# Fitting a helical minibinder to TPPP2

How do you grip a surface that is already comfortable in water? This site on tubulin polymerization promoting protein family member 2 (TPPP2), from jawed vertebrates, is mostly charged and polar, with little hydrophobic area to bury. The binder facing it has 70 residues. Every structure and outcome here is computed, and nothing comes from a binding measurement.

Target: MASEAEKTFQRFAVFGESSSSGTEMNNKNFSKLCKDCGIMDGKTVTSTDVDIVFSKVKAKNARTITFSEFQEAMKELGQKRFKGKSPNEALENVFKLMEGKDPATTGVTVSDVLHLSFTPLNPYCSSLPSHPRLTVE

Starting binder: PEPLIYYIKMDMQDMIMDFVNYQVERIVRYAGPGSLSKEQIKRIRDSMLYPLFPEAQKIIDEIRDILNNQ

Modelled complex:
Amino acid sequence: MASEAEKTFQRFAVFGESSSSGTEMNNKNFSKLCKDCGIMDGKTVTSTDVDIVFSKVKAKNARTITFSEFQEAMKELGQKRFKGKSPNEALENVFKLMEGKDPATTGVTVSDVLHLSFTPLNPYCSSLPSHPRLTVE
Amino acid sequence: PEPLIYYIKMDMQDMIMDFVNYQVERIVRYAGPGSLSKEQIKRIRDSMLYPLFPEAQKIIDEIRDILNNQ
């Protein structure tokens, strides 16, 4: 029984990561989630903020975060984004921003045009790397 | 090379966190237990993190440029 926020976490965690089970999220997809959901606005929350918070909550030597660690990160980022809120209120606001969001949503030009520069990642998580998927045909 | 560059970046960030947390521990010991609030400790830690993380990224970008020009 996953919450809406946890479902969104899972969608971003597996985005373009063939080895991801969706239970943990790497820094790249964490930053993408923050950007796509409007948490990172370039004013109150920057890419440096996102990288620092990811490093603060992740386990030492880990390269991914769990949903529990993600929630801790979003409390801190949320308080920067929504000043004057308690950690839990900030988290609720962040979760509202996350509802219904998908990675690689075809925006105006960003995902398509920048697809060439940022991301082999897309809704077709297997589209770039895997050969064996189509050995039969 | 992007996988190597990514691992170097994560290692650099881990090193920065370890260094900063160690300095915070020393500062807290000097000030005495309970003499600094959670907010003061956060400000001290962030004052070190916010300059260091962008510098690490600049180094990563330079390494990427060097490797891409081979």
């Amino acid at each position: 029984m996953a919450s809406e926020a946890e479902k969104t976490f899972q969608r971003f965690a597996v985005f373009g990561e063939s080895s991801s089970s969706g239970t943990e999220m790497n820094n790249k997809n964490f930053s993408k989630l923050c950007k796509d959901c409007g948490i990172m606005d370039g004013k109150t929350v920057t890419s440096t903020d996102v990288d620092i918070v990811f490093s603060k909550v992740k386990a030492k030597n880990a390269r991914t975060i769990t949903f529990s660690e993600f929630q801790e990160a979003m409390k801190e980022l949320g308080q920067k984004r929504f000043k004057g809120k308690s950690p839990n209120e900030a988290l609720e606001n962040v979760f509202k921003l996350m509802e219904g969001k998908d990675p690689a949503t075809t925006g105006v030009t960003v995902s398509d045009v920048l697809h060439l520069s940022f991301t082999p990642l897309n809704p077709y998580c297997s589209s770039l790397p895997s050969h064996p998927r189509l050995t039969v045909e | 090379p992007e996988p190597l560059i990514y691992y170097i970046k994560m290692d650099m960030q881990d090193m920065i966190m370890d260094f900063v947390n160690y300095q915070v521990e020393r500062i807290v010991r000097y000030a005495g237990p309970g003499s600094l609030s959670k907010e003061q400790i956060k400000r001290i830690r962030d004052s070190m993190l916010y300059p260091l993380f962008p510098e690490a990224q600049k180094i990563i970008d330079e390494i990427r440029d060097i490797l891409n020009n081979q």

Each mutant is built on the running best and compared with it. All mutations are in the binder, and target residues are labelled as such.

## Along the edges of the two helices

Versus the starting design, glutamine 57 to lysine is predicted to bind better. Neither side chain makes a lasting target contact from this spot on helix 2, so the contacts leave the gain unexplained. Lys57 is carried forward.

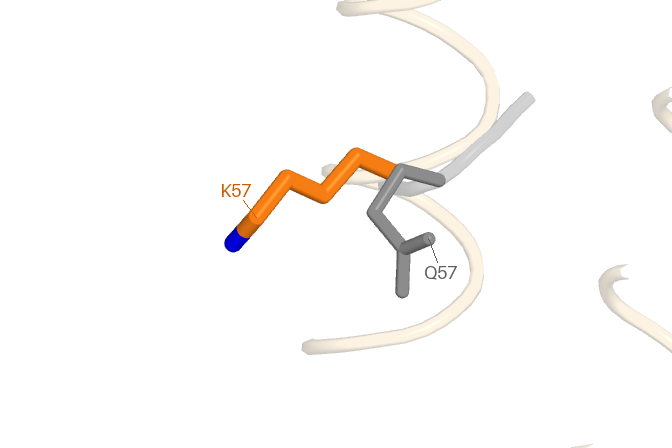
Glutamine 57 to lysine, with no target residue near enough to draw; close-ups show old side chains in gray, new ones in orange and target residues in blue. These views use one predicted model apiece and draw its polar contacts as dashes; the text follows the consensus of the predictions, so the two can differ.

The prediction for aspartate 18 to tyrosine, on helix 1, is a large loss. Asp18 only grazes target Lys60, yet the mutant cannot be placed reliably on the target. Losing a negative charge near a lysine may matter, as may the ring's bulk. Asp18 stays.

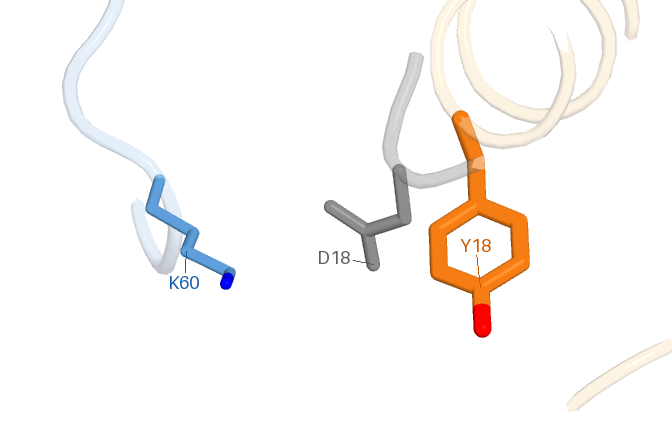
Aspartate 18 to tyrosine, overlaid on the earlier pose beside target Lys60.

With methionine 17 to serine, the binder is expected to hold the target about as firmly. Met17 lies against target Ser55 and Lys56, whereas serine just brushes Ser55. Nearby on helix 1, Gln13 gains a hydrogen bond to target Asp51, which may offset the lost packing. The running best keeps Met17.

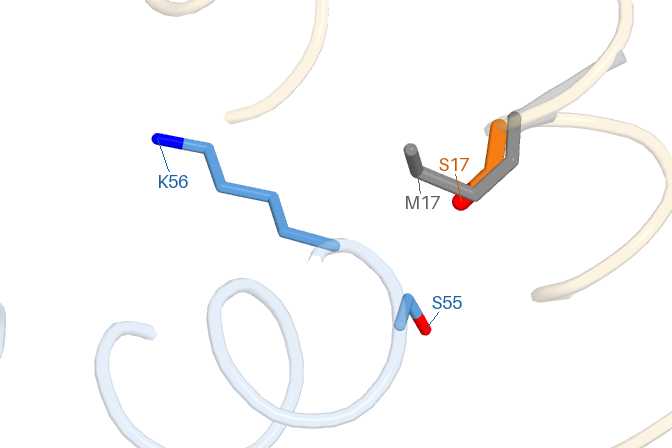
Methionine 17 to serine, with target Ser55 and Lys56.

## The central patch and its flanking salt bridges

For the mutant combining glutamine 13 to asparagine with tyrosine 50 to proline, the modelled interface binds far worse. Gln13 lightly touches target Asn27, Asp51 and Ser55, while Tyr50 on helix 2 covers target Thr48, Asp49 and Ile52 and hydrogen-bonds to Asp49. No dependable complex emerges for the mutant. Proline is the likelier culprit, since it removes the ring and tends to disrupt helices, but the pairing cannot prove that. Neither mutation is kept.

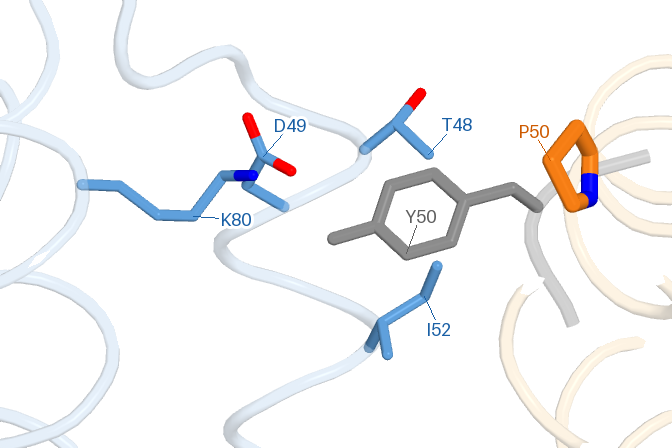
Tyrosine 50 to proline, overlaid on the earlier pose with target Thr48, Asp49, Ile52 and Lys80.

Versus the running best, aspartate 46 to valine is predicted to bind far worse. Asp46, on helix 2, forms a salt bridge with target Lys56, though it also sits near target Glu76. With valine, the binder's placement becomes uncertain. Losing the bridge, perhaps compounded by valine's poor fit to helices, probably outweighs any relief from repulsion. Asp46 stays.

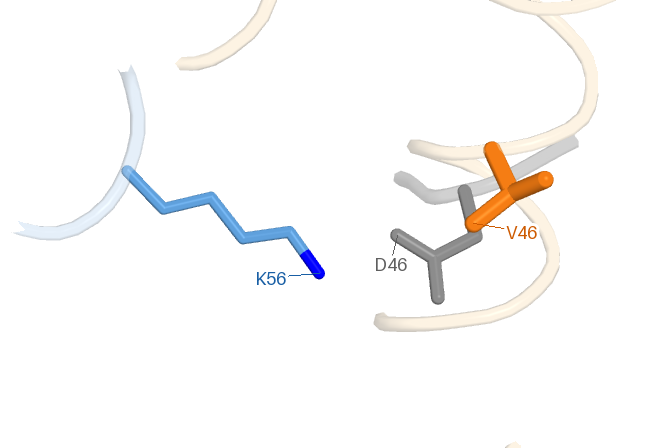
Aspartate 46 to valine, overlaid on the earlier pose beside target Lys56.

The computed result for leucine 49 to valine is a large loss. Both residues contact target Ile52, but in the mutant the neighbouring Tyr50 stops packing against target Thr48 and Asp49. A shorter, beta-branched side chain may change how helix 2 seats, so even a conservative swap can cost contacts next door. Leu49 is retained.

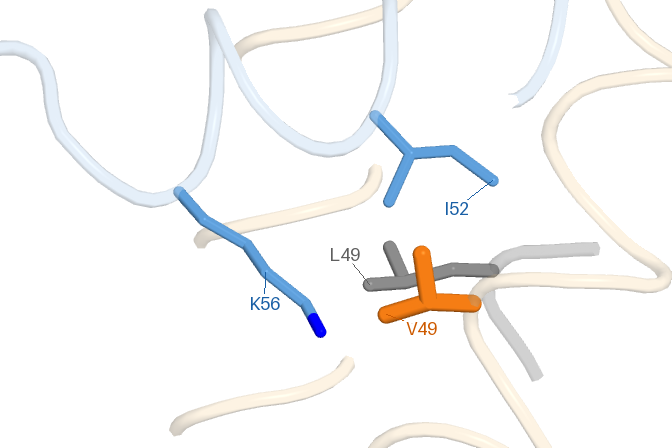
Leucine 49 to valine, with target Ile52 and Lys56.

With aspartate 14 to glutamate and phenylalanine 53 to leucine, the binder is expected to hold the target far less firmly. Asp14 on helix 1 bridges to target Lys58 and Arg63, and Phe53 on helix 2 rests on target Asp51, Ile52 and Ser55. The mutant yields no trustworthy bound arrangement. Charge and hydrophobic character are preserved, which suggests a problem of reach or shape at one or both positions. Both mutations are dropped.

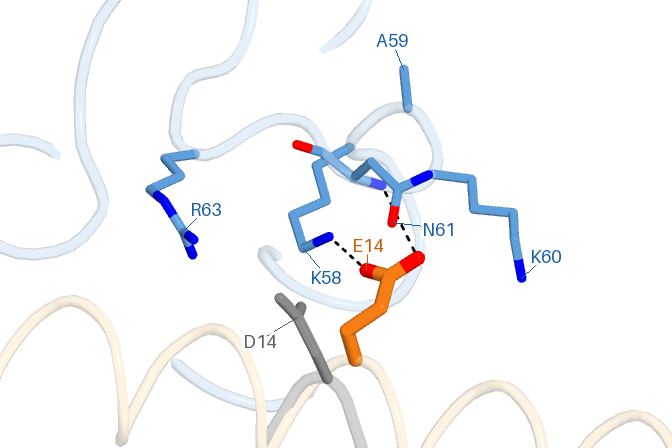
Aspartate 14 to glutamate, with target loop residues including Lys58, Lys60 and Arg63.

## Backbone and peripheral positions

For the proline 54 to glycine mutant, the modelled interface binds better. Pro54 packs against target Thr48 and glycine gives up that contact, while the binder's Lys9 gains a hydrogen bond to target Asn27. Removing a proline from helix 2 plausibly eases backbone strain and lets the binder settle differently. Gly54 joins Lys57 in the running best.

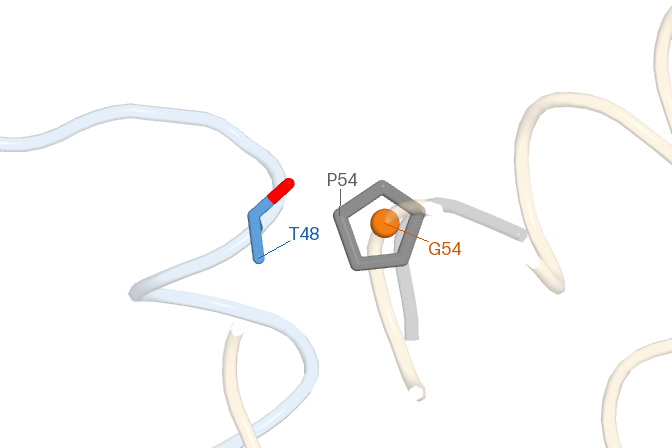
Proline 54 to glycine, with target Thr48.

Versus the running best, methionine 15 to isoleucine is predicted to bind about equally well. This helix 1 position has no persistent target contact with either residue, which fits a neutral exchange of hydrophobic side chains. Met15 stays.

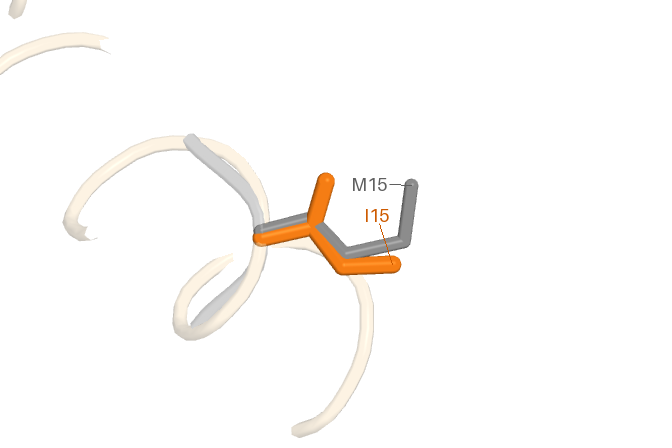
Methionine 15 to isoleucine, with no target residue within drawing range.

## Position 53 and the charged rim

The prediction for phenylalanine 53 to tryptophan is a large loss. Tryptophan still contacts target Asp51 and Ile52, adds a hydrogen bond to Asp51, and trades target Ser55 for Thr48. The binder's Lys57 also picks up a hydrogen bond to target Ser47 and a salt bridge to target Asp51. These additions do not explain the loss, though the larger ring may force a less favorable seating. Phe53 stays.

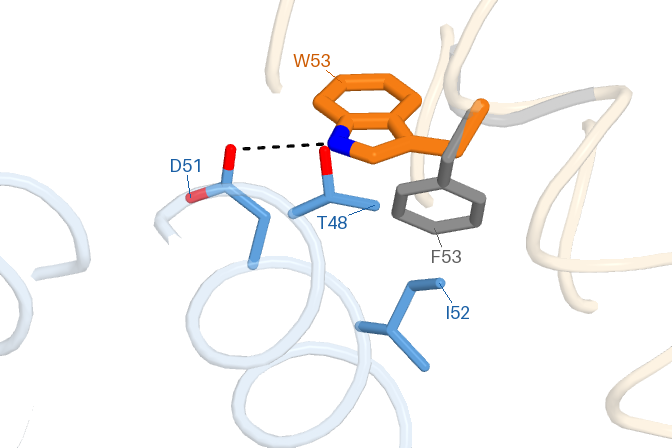
Phenylalanine 53 to tryptophan, with the old binder overlaid on the new pose beside target Thr48, Asp51 and Ile52.

With phenylalanine 53 to methionine, the binder is expected to hold the target less firmly. Methionine keeps target Ile52 but loses Asp51 and Ser55. Although Leu49 now reaches target Lys56, Tyr50 loses its packing on target Thr48 and Asp49, along with its hydrogen bond. A flexible chain seems a poor substitute for a flat ring, and it is not kept.

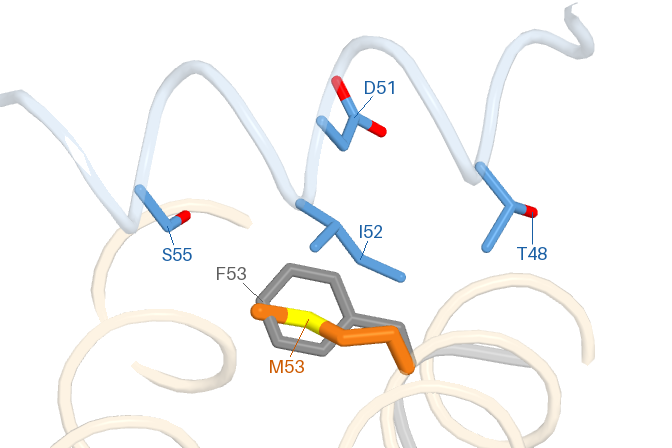
Phenylalanine 53 to methionine, with target Thr48, Asp51, Ile52 and Ser55.

For the mutant pairing tyrosine 7 to aspartate with lysine 42 to glutamate, the modelled interface binds better. On helix 1, Tyr7 has no stable target partner, whereas Asp7 forms a salt bridge with target Arg63. On helix 2, Lys42 puts a positive charge beside target Lys56, and Glu42 turns that repulsion into a salt bridge. Both changes make electrostatic sense, but their separate contributions are unknown. Both are carried forward.

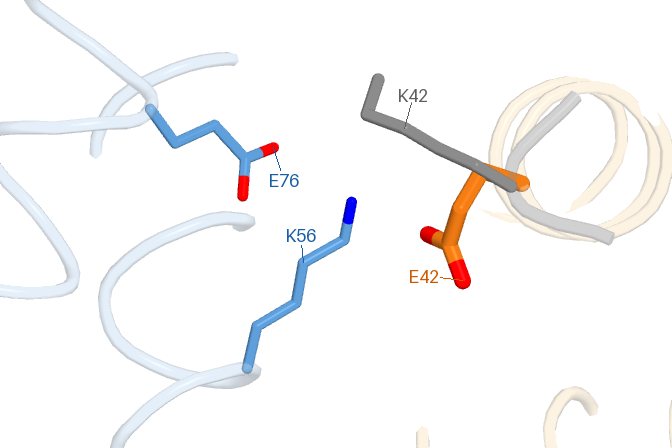
Lysine 42 to glutamate, with target Lys56 and Glu76.

Versus this new running best, phenylalanine 53 to alanine is predicted to bind worse. The methyl group reaches target Ile52 but not Asp51 or Ser55. Tyr50 gains a hydrogen bond to target Lys80, apparently too little to replace the ring's packing, so alanine is set aside.

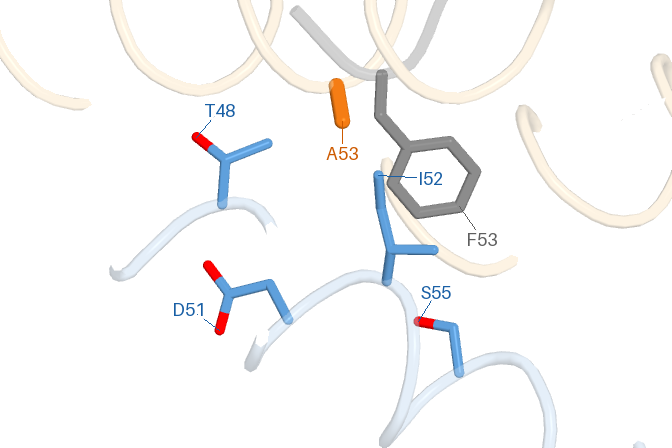
Phenylalanine 53 to alanine, with target Thr48, Asp51, Ile52 and Ser55.

The computed result for phenylalanine 53 to arginine is a large loss. You might expect a salt bridge to target Asp51, but arginine keeps only the Ile52 contact, and the binder's Met10 comes away from target Phe54. Placing an unpaired charge against a hydrophobic residue may add to the cost of losing the ring. Phe53 remains.

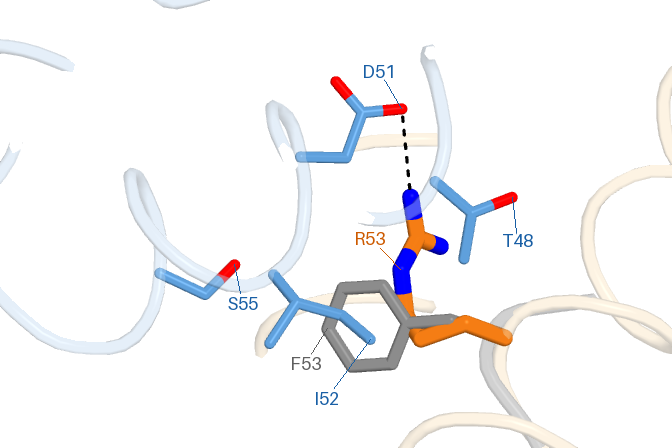
Phenylalanine 53 to arginine, with target Thr48, Asp51, Ile52 and Ser55.

With leucine 49 to tyrosine and phenylalanine 53 to glutamine, the binder is expected to hold the target far less firmly. Tyr49 keeps target Ile52, adds Lys56 and hydrogen-bonds to Ser55, while Gln53 retains only target Ile52. Tyr50 swaps its hydrogen bond from target Asp49 to Glu76 and leaves Thr48, and Met17 loses target Ser55. The new polar contacts seem not to repay the disrupted packing, although neither mutation can be blamed alone. Both are dropped.

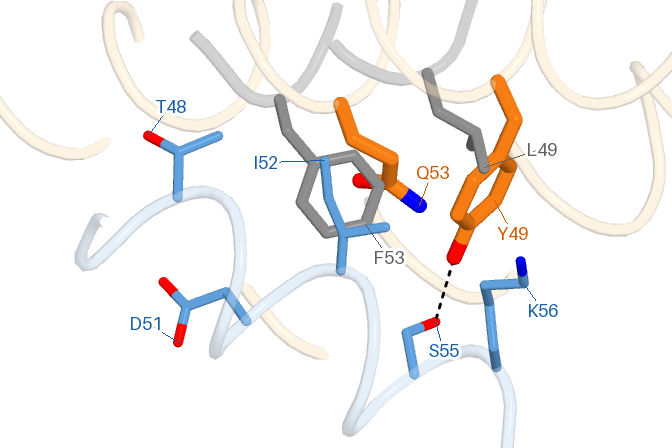
Leucine 49 to tyrosine and phenylalanine 53 to glutamine, with target Thr48, Asp51, Ile52, Ser55 and Lys56.

For the glutamine 13 to aspartate mutant, the modelled interface binds about the same. In the running best, Gln13 hydrogen-bonds to target Asp51, and aspartate replaces that bond with neighbouring negative charges. That looks unfavorable, so the contacts do not account for the tolerance. Gln13 stays.

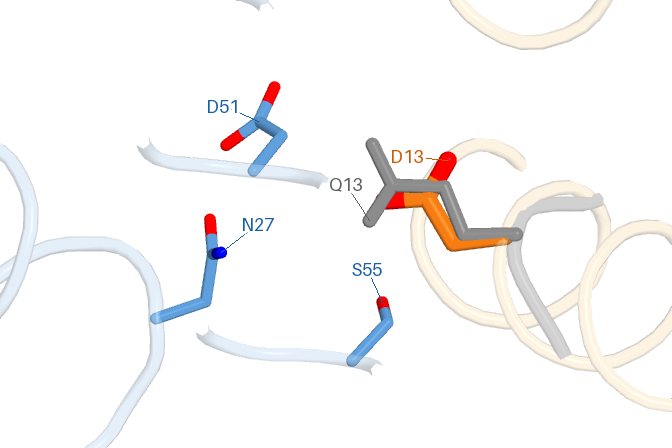
Glutamine 13 to aspartate, with target Asn27, Asp51 and Ser55.

## The whole interface

The best design overall combines tyrosine 7 to aspartate, lysine 42 to glutamate, proline 54 to glycine and glutamine 57 to lysine. It is predicted to bind far better than the start, with a confidently modelled interface.

Final binder: PEPLIYDIKMDMQDMIMDFVNYQVERIVRYAGPGSLSKEQIERIRDSMLYPLFGEAKKIIDEIRDILNNQ

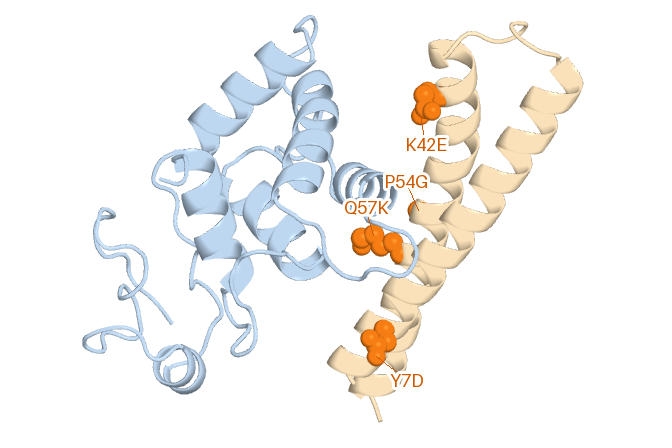
The final complex, with the target in pale blue, the binder in pale orange and side chains that differ from the start as orange spheres.

The predictions favor a closely fitted hydrophobic group around target Ile52: leucine at binder position 49, tyrosine at 50 and phenylalanine at 53. The evidence is strongest for Phe53, where every replacement tried alone does worse, whether larger, smaller, flexible or charged. Tyr50's case rests on its contacts and on mutants that change other things too. On helix 1, Tyr6, Lys9 and Met10 gather around target Asn27, though none is tested by mutation.

Around that centre, the predictions favor acidic side chains facing the target's basic ones: Asp7, Asp11 and Asp14 toward target Arg63, Asp14 also toward target Lys58, and Glu42 and Asp46 toward target Lys56. Binder positions 13, 15 and 17 tolerate the single mutations tried, while glycine is preferred over proline at 54 and lysine over glutamine at 57. The models advise against valine at 46 or 49, tyrosine at 18, and trading the central packing for extra hydrogen bonds.